Target, the enamine deaminase RidA from Hyphomicrobiales: MMPVDYLKPKGMHQNPAFTQALVVPAGSRLVMIGGQNSVDSDGKLVDGDLGVQTTQALANLKLCLDAAGADIDDLVKVTIYIDGDLDIMPGFQSWVKFAGQPTNPPIVTVLKVLALGRPGVLVEIEATAVLPS

Starting binder: SNEEKIEKLRNMREALQEFFEEELEEFEERLKETGDKEFRKKLKKELEDLRKMDEFYQKYNEERIEELEEEQ

Computed backbone of the complex, before any changes:
């Protein structure tokens, strides 16, 4: 089984904190993780600022990874949606504590949006991980 | 091994330092060239955020390296 091929495309400015592109080999299993927000196990929004909500959303993401038998280092793509009026720094800090500084980081997209789909939600995170067959 | 993890963190720290140095210089040059006051405010905010991100990555790397060294 070939590993994920993390690309360093020529002619692009390289940010070492994320990957620009990668190739998933044939036969891999994709762990597709739907949007996670700050809802706790009782179905209630965890009150708090962006940092608190991001931490809860990432904890929920970790539960999804655990259910698939995947680890944080198996993440290949993460998309983060943030309420547009917020200082992103508390969310950024929560992300770094969660993801660390891996040699092969995931693809990351961060978007500021006008609103998320549920009142009071400040962040939503969807992701993909890759496992060997 | 912890020694391999420490080496990878040091290499990443240096790569991030180079990345942020280049990004900060680019933003400073754009800020000097821009006359529009509203766009300058946005650039100043982005520049401030870049500095904070750089500082946080450095702190994270230093703390993580210290933890790994203590585990040995």
């Amino acid at each position: 089984m070939m590993p994920v091929d993390y690309l360093k495309p020529k002619g692009m400015h390289q940010n070492p904190a994320f990957t620009q592109a990668l190739v998933v080999p044939a036969g891999s299993r994709l762990v597709m993780i739907g949007g996670q927000n700050s809802v706790d196990s009782d179905g209630k929004l965890v009150d708090g600022d962006l940092g608190v909500q991001t931490t809860q959303a990432l904890a929920n993401l970790k539960l999804c990874l655990d259910a698939a038998g995947a680890d944080i280092d198996d993440l290949v793509k993460v998309t983060i949606y943030i309420d547009g009026d917020l200082d992103i720094m508390p969310g950024f800090q929560s992300w770094v504590k969660f993801a660390g500084q891996p040699t092969n980081p995931p693809i990351v997209t961060v978007l500021k949006v006008l609103a998320l789909g549920r009142p009071g939600v400040l962040v939503e995170i969807e992701a993909t991980a890759v496992l060997p067959s | 091994s912890n020694e391999e993890k420490i080496e990878k963190l040091r290499n990443m720290r240096e790569a991030l330092q180079e990345f942020f140095e280049e990004e900060l210089e680019e933003f400073e040059e754009r800020l000097k060239e821009t006359g529009d006051k509203e766009f300058r405010k946005k650039l100043k905010k982005e520049l401030e955020d870049l500095r904070k991100m750089d500082e946080f990555y450095q702190k994270y790397n230093e703390e993580r390296i210290e933890e790994l060294e203590e585990e040995q």

The site combined a helical patch of the target (Ile88, Met89, Phe92, Gln93, Val96, Lys97) with loop residues His13 to Ala17, Asp87 and Gly100 to Thr103. The binder's first helix lay mainly along the His13 loop and its second along the helical patch, with both reaching target Gln101. All structures and binding outcomes here were computational predictions, and none came from an assay. Each variant was made from, and compared with, the best design so far, and every change was to the binder.

## Variant 1

Leu9Phe, Glu22Ala and Lys52His replaced residues that grazed target Gln101, hydrogen-bonded to target His13 and lay against target Met89, respectively. Together they were expected to make little difference, and the starting design stayed. Phe9 met Gln101 more fully and His52 kept Met89, but Ala22 lost the hydrogen bond, so gains and losses may have cancelled.

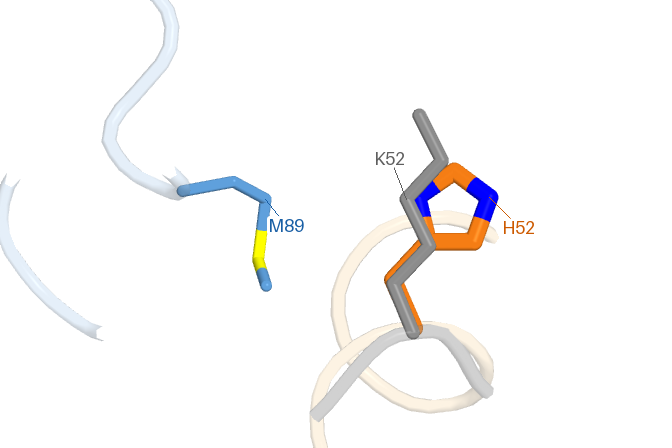
Lys52His beside target Met89, with the old side chain gray, the new one orange and the target blue. Throughout, dashed lines are the polar contacts of just the one model drawn; the text counts only contacts that most of the models share.

## Variant 2

This variant combined Met12Phe, Phe19Trp and Lys52Arg. Met12 had touched target Pro16 and Gln101, Phe19 the target stretch from His13 to Pro16, and Lys52 target Met89. The set was expected to help and became the best design so far. Phe12 added target Ala17, Trp19 narrowed its contacts to His13 and Asn15, and Arg52 kept Met89 while forming a salt bridge with target Asp87. An aromatic ring against proline and a new charge pair were both plausible contributors.

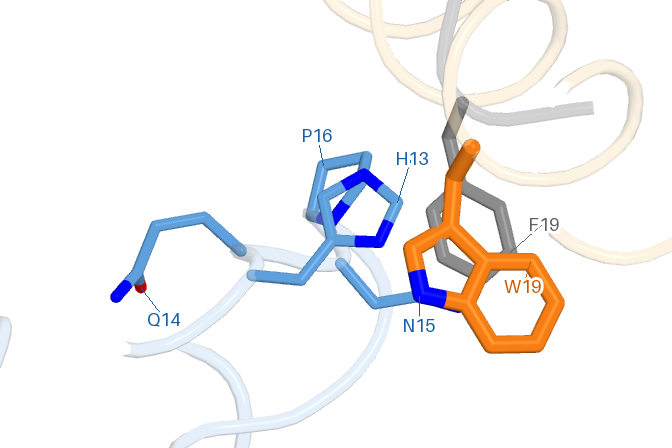
Phe19Trp with target His13, Gln14, Asn15 and Pro16.

## Variant 3

Phe12Leu and Leu16Ile altered two residues resting on target Pro16, with Phe12 also reaching target Ala17 and Gln101. The pair was expected to hurt greatly and was dropped. Leu12 kept only Gln101, and Ile16 had no lasting hold on the target. Uncovering the nonpolar proline ring was the likely cost.

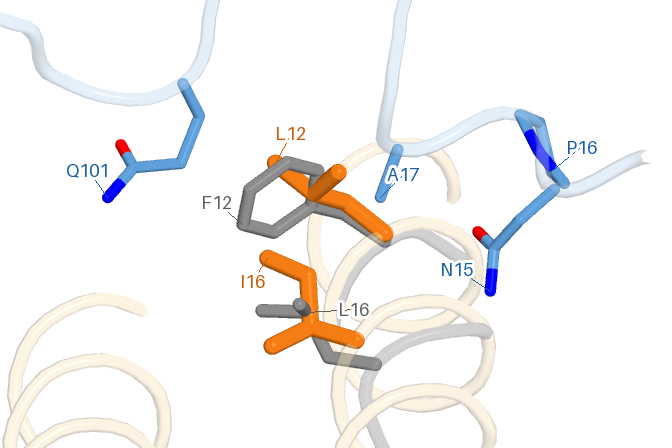
Phe12Leu and Leu16Ile near target Pro16, Ala17 and Gln101.

## Variant 4

Phe12Trp enlarged the ring against target Pro16, Ala17 and Gln101, while Met53Ala shortened a side chain touching target Ile88 and Phe92. These changes were expected to hurt and were not kept. Trp12 retained its neighbors and added hydrogen bonds to the target backbone at Pro16 and Pro102, but Ala53 no longer reached Ile88. The lost hydrophobic contact may have outweighed the new bonds, though neither change was tried alone.

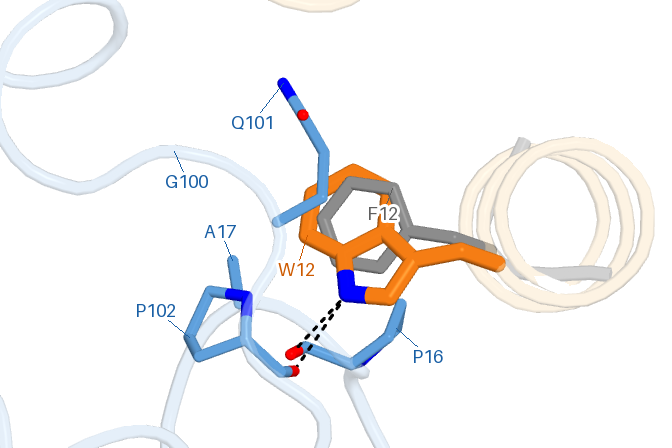
Phe12Trp with target Pro16, Ala17, Gln101 and Pro102.

## Variant 5

In Phe12Tyr and Leu16Phe, both old residues had lain on target Pro16, and Phe12 also on target Ala17 and Gln101. The combination was expected to hurt badly and was discarded. Both new rings still met Pro16, but Tyr12 lost Ala17, and binder Glu22 sat less closely against target His13. Extra bulk on neighboring helical turns may have fitted the loop poorly.

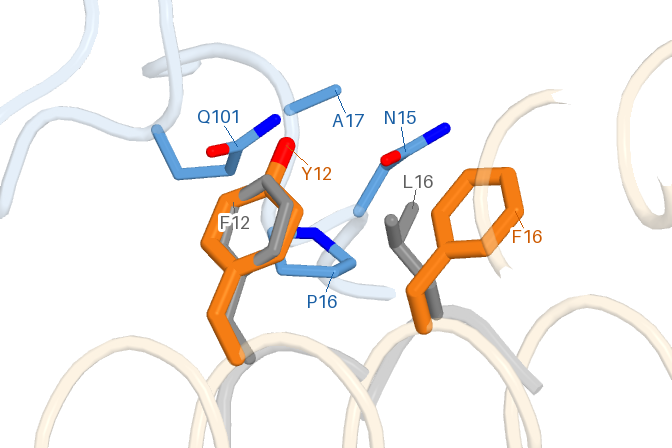
Phe12Tyr and Leu16Phe near target Pro16, Ala17 and Gln101.

## Variant 6

Ala15Pro, Glu22Arg and Arg52Ile replaced, in order, a contact with target Pro16, a hydrogen-bond partner of target His13, and the residue bridging to target Asp87 beside Met89. Expected to hurt severely, they were abandoned. The binder could not be placed reliably, so its new contacts were unknown. Proline tends to disrupt helices and isoleucine cannot form a salt bridge, and either might have contributed.

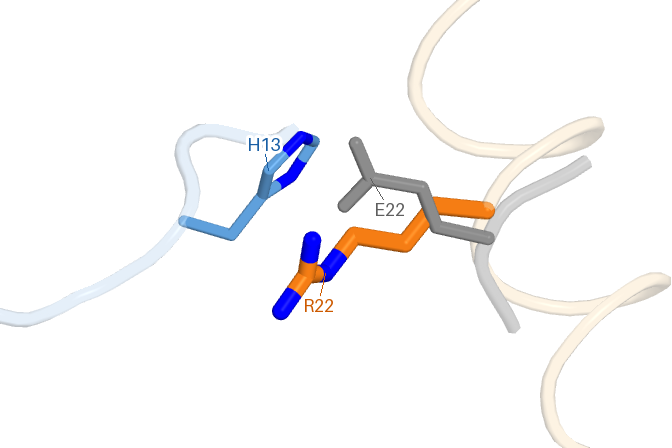
Glu22Arg with target His13.

## Variant 7

Lys8Arg, Leu9Glu and Asp49Phe came together. Lys8 had brushed target Thr103, Leu9 had touched target Gln101, and Asp49 had sat near the like charge of target Asp87. The trio was expected to hurt a great deal and was set aside. Arg8 only skimmed Gln101 and Thr103, while Glu9 stayed on Gln101. Phe49 removed the charge conflict and reached target Ile88 and Met89, but binder Met53 lost Ile88. The contacts did not readily explain so large a setback.

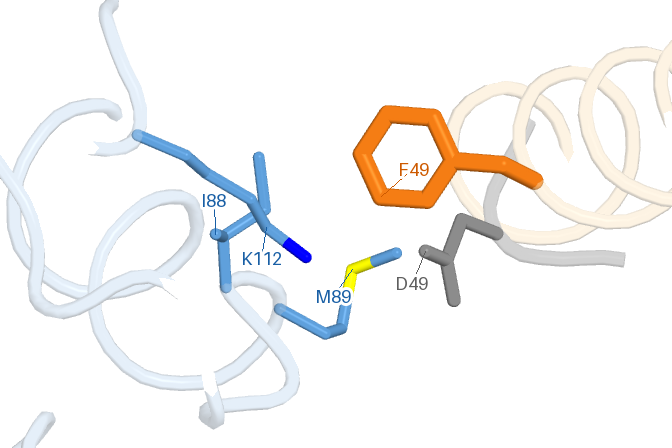
Asp49Phe with target Ile88, Met89 and Lys112.

## Variant 8

Glu21Asp, Glu22Asp and Arg51Lys each preserved charge, and only Glu22 had engaged the target, at His13. They were expected neither to help nor to hurt, and were not adopted. Asp22 kept the hydrogen bond and close contact with His13, suggesting that either acid could serve. The other two positions stayed clear of the target.

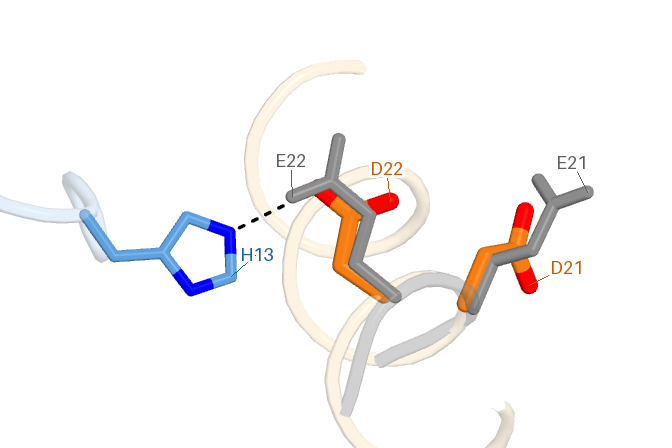
Glu22Asp and Glu21Asp, shown with target His13.

## Variant 9

Phe12Leu was joined by Tyr57Asn and Tyr60Phe. On the target, Phe12 had covered Pro16, Ala17 and Gln101, Tyr57 had met Phe92 and Val96, and Tyr60 had met Val96 and Lys97. This set was expected to hurt greatly and was rejected. Leu12 again held only Gln101, Asn57 traded its hydrophobic contacts for a hydrogen bond to Gln101, and Phe60 added target Gly100. The rings lost at 12 and 57 seemed the likeliest causes.

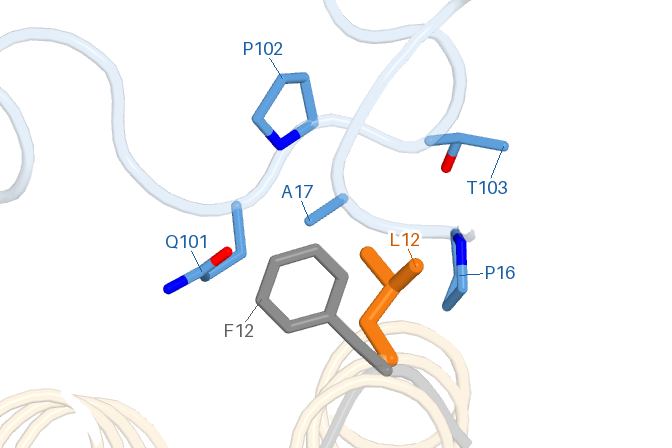
Phe12Leu near target Pro16, Ala17 and Gln101.

## Variant 10

Phe12Tyr, Leu16Ile and Phe56Asn affected both helices. Phe12 and Leu16 had shared target Pro16, while Phe56 had rested on target Phe92, Gln93 and Val96. The variant was expected to hurt severely and went no further. No dependable bound arrangement emerged. Disturbing the nonpolar contacts of both helices at once may have left too little to anchor the binder.

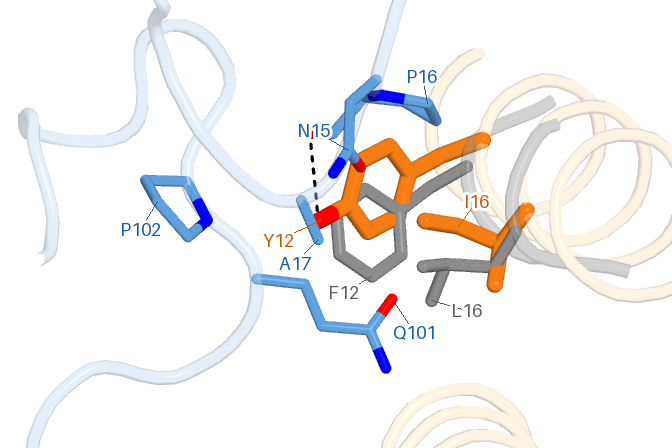
Phe12Tyr and Leu16Ile near target Pro16, Ala17 and Gln101.

## Variant 11

Lys8His replaced a residue at the fringe of target Thr103, and Tyr60Phe removed the hydroxyl from a ring against target Val96 and Lys97. The pair was expected to help, giving a new best design so far. His8 settled against Thr103 and hydrogen-bonded to the backbone of target Gln101. Phe60 kept its contacts and added Gln101. Both plausibly improved the fit to that loop, but their shares could not be separated.

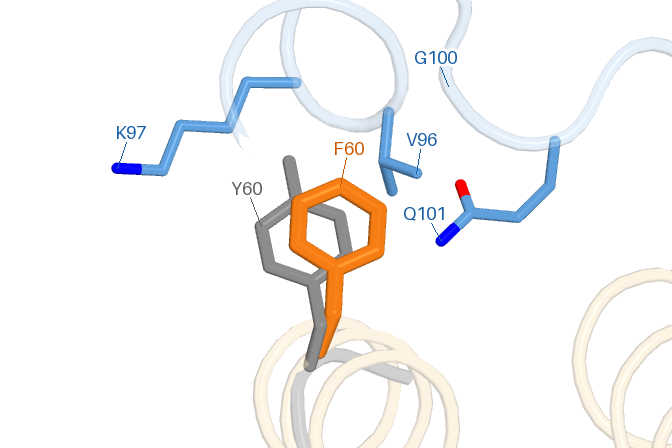
Tyr60Phe with target Val96, Lys97, Gly100 and Gln101.

## Variant 12

Phe56Ser, Phe60Leu and Arg64Ser shrank three side chains. Phe56 had touched target Phe92, Gln93 and Val96, Phe60 had touched target Val96, Lys97 and Gln101, and Arg64 had just reached Gln101. The changes were expected to hurt and were left behind. Ser56 and Ser64 hydrogen-bonded to Gln93 and Gln101, respectively, but Ser56 lost Val96 and Leu60 lost Lys97. Small polar groups apparently could not replace broad aromatic coverage.

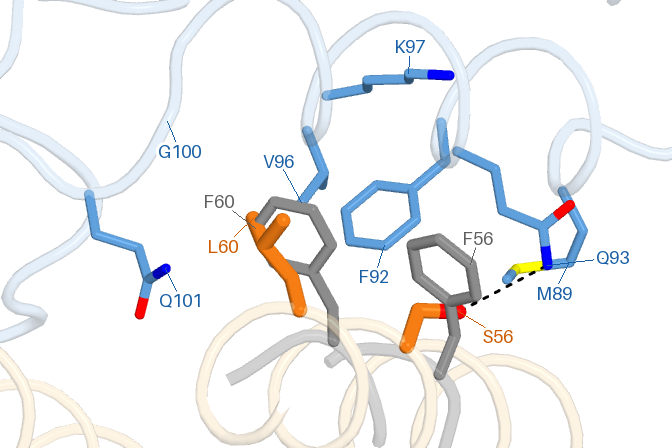
Phe56Ser and Phe60Leu along target Phe92, Gln93, Val96 and Lys97.

## Variant 13

Trp19Thr, Met53Trp and Phe60Ser were made where Trp19 had met target His13 and Asn15, Met53 target Ile88 and Phe92, and Phe60 target Val96, Lys97 and Gln101. They were expected to hurt badly and were not retained. Thr19 kept its neighbors and bonded to the backbone of target Gln14, and Trp53 added target Met89. Ser60 had only a hydrogen bond to Gln101. Losing the ring over Val96 and Lys97 probably mattered, although Trp53 might also have been too bulky.

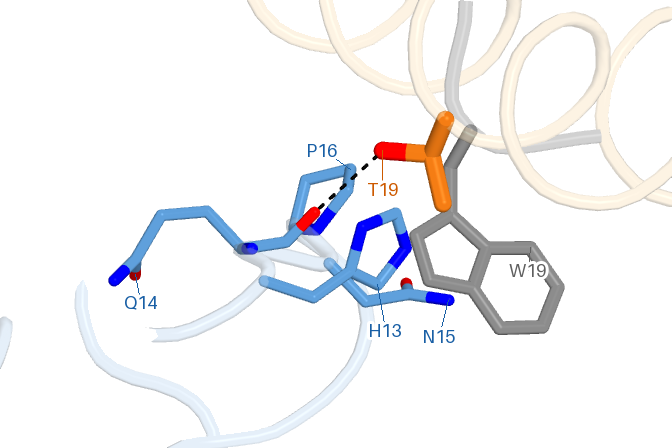
Trp19Thr with target His13, Gln14, Asn15 and Pro16.

## Variant 14

This variant carried His8Phe, Glu22Asp and Tyr57Gln. His8 had bonded to the backbone of target Gln101 beside Thr103, Glu22 had bonded to target His13, and Tyr57 had lain on target Phe92 and Val96. The set was expected to hurt, and the best design so far stood. Phe8 touched target Gln101 to Thr103 without a hydrogen bond, and Gln57 lost Val96. Since Asp22 preserved its contacts, the other two changes were the likelier causes.

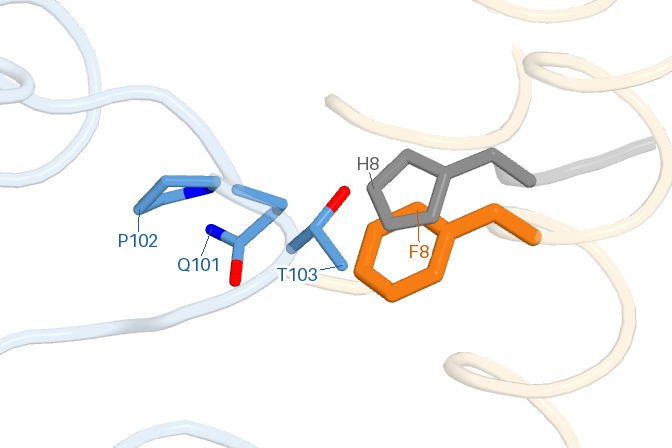
His8Phe with target Gln101, Pro102 and Thr103.

## Variant 15

Leu9Gln, Met53Val and Phe56Thr replaced residues lying against target Gln101, against target Ile88 and Phe92, and against target Phe92, Gln93 and Val96, respectively. These were expected to hurt greatly and were discarded. Gln9 only grazed Gln101, Val53 exchanged Ile88 for target Met89, and Thr56 kept Phe92 alone. Binder Phe60 and Asn61 also lost their hold on Gln101. Short, beta-branched side chains probably covered the patch poorly and may have destabilized the binder's helix.

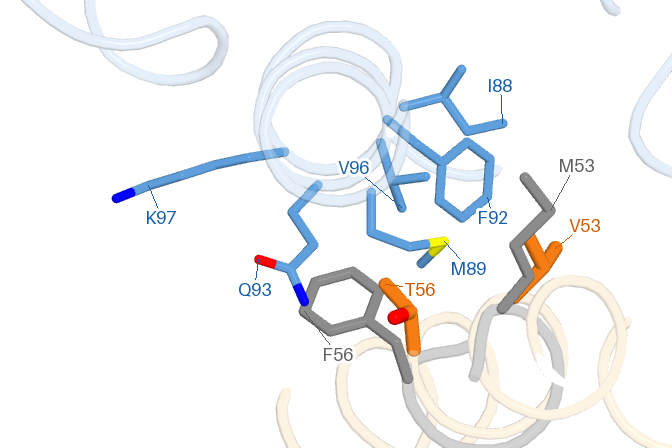
Phe56Thr and Met53Val along target Ile88, Met89, Phe92 and Val96.

## Variant 16

Ala15Gly, Glu22Asp and Phe27Asp all fell in the first helix. Ala15 had touched target Pro16, Glu22 had bonded to target His13, and Phe27 had lain off the interface. The combination was expected to help and became the best design so far. Gly15 scarcely reached Pro16, Asp22 kept the His13 bond, and Asp27 remained off the interface, while binder Phe60 gained target Gly100. The binder may have shifted subtly, but the contacts offered no clear explanation.

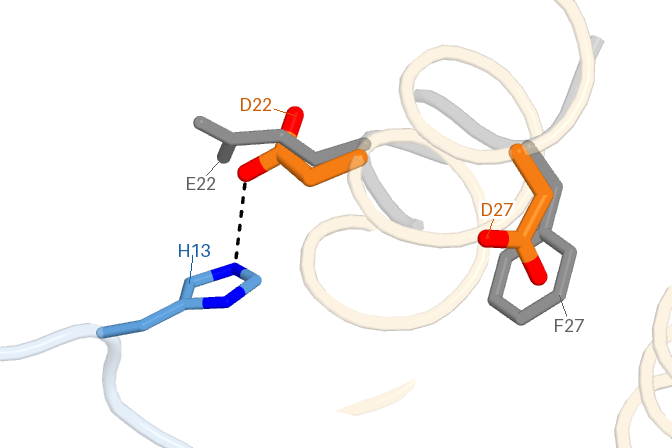
Glu22Asp and Phe27Asp, shown with target His13.

## Variant 17

Leu24Ile, Leu47Ile and Gln72Leu involved residues with no consistent reach to the target. They were expected to leave binding about the same and were not taken up. The replacements also stayed off the interface, which probably accounted for the lack of effect.

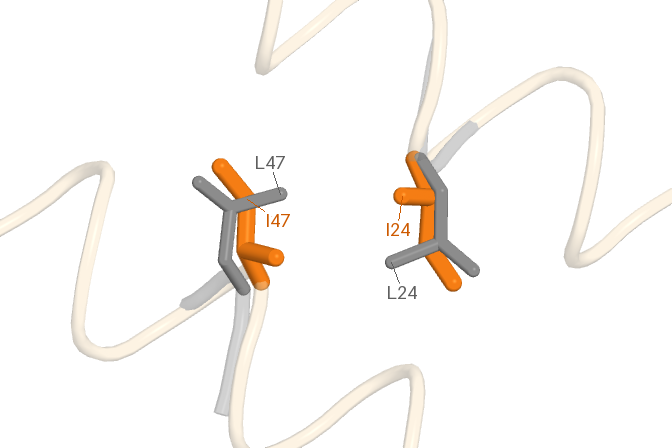
Leu24Ile and Leu47Ile, with no target residue near enough to draw.

## Variant 18

Phe56Leu, Phe60Leu and Arg64His were combined. Phe56 had covered target Phe92, Gln93 and Val96, Phe60 had spanned target Val96, Lys97, Gly100 and Gln101, and Arg64 had brushed Gln101. The set was expected to hurt and was dropped. Leu56 kept the same neighbors, but Leu60 retained only Val96. His64 hydrogen-bonded to Gln101 and binder Lys45 paired with target Asp87, yet these gains apparently failed to offset the smaller hydrophobic surface.

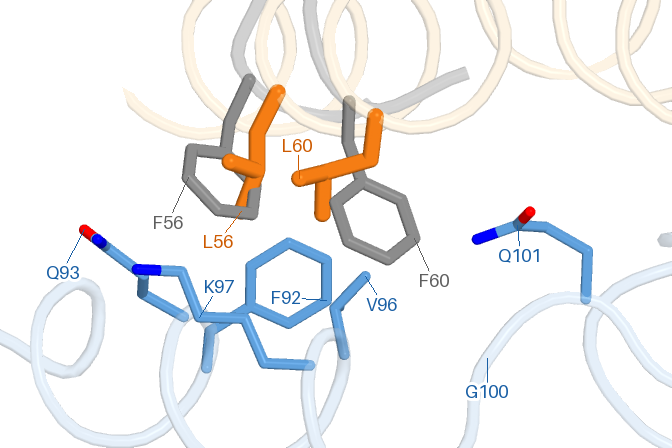
Phe56Leu and Phe60Leu along target Phe92, Val96, Lys97 and Gln101.

## What the predictions favored

Variant 16 was the best overall: SNEEKIEHLRNFREGLQEWFEDELEEDEERLKETGDKEFRKKLKKELEDLRRMDEFYQKFNEERIEELEEEQ

It carried Lys8His, Met12Phe, Ala15Gly, Phe19Trp, Glu22Asp, Phe27Asp, Lys52Arg and Tyr60Phe. Its interface was modelled with confidence, and its predicted binding was far better than that of the starting design.

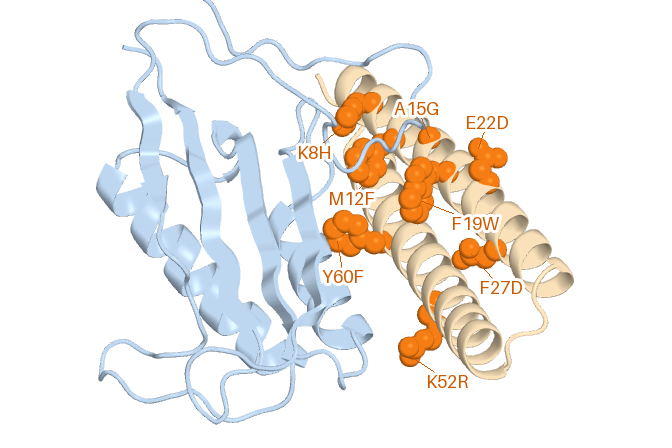
The final complex, with the target pale blue, the binder pale orange and side chains that differ from the start as orange spheres.

Because changes always came in groups, each preference remained an inference. On the binder's first helix, the predictions favored Phe12 and Leu16 over target Pro16, Trp19 against target His13 and Asn15, and acids at 22 and 23 bonding to His13. On the second, they favored flexible, nonpolar Met53 and aromatic Phe56, Tyr57 and Phe60 across the target's helical patch, with Arg52 paired to target Asp87. Binder His8 and Asn61 supplied hydrogen bonds to target Gln101, with Leu9 alongside.

The predictions argued against leucine or tyrosine at binder position 12, a helix-breaking proline at 15, and smaller side chains at 53, 56, 57 or 60. New hydrogen bonds did not rescue variants that gave up this nonpolar coverage.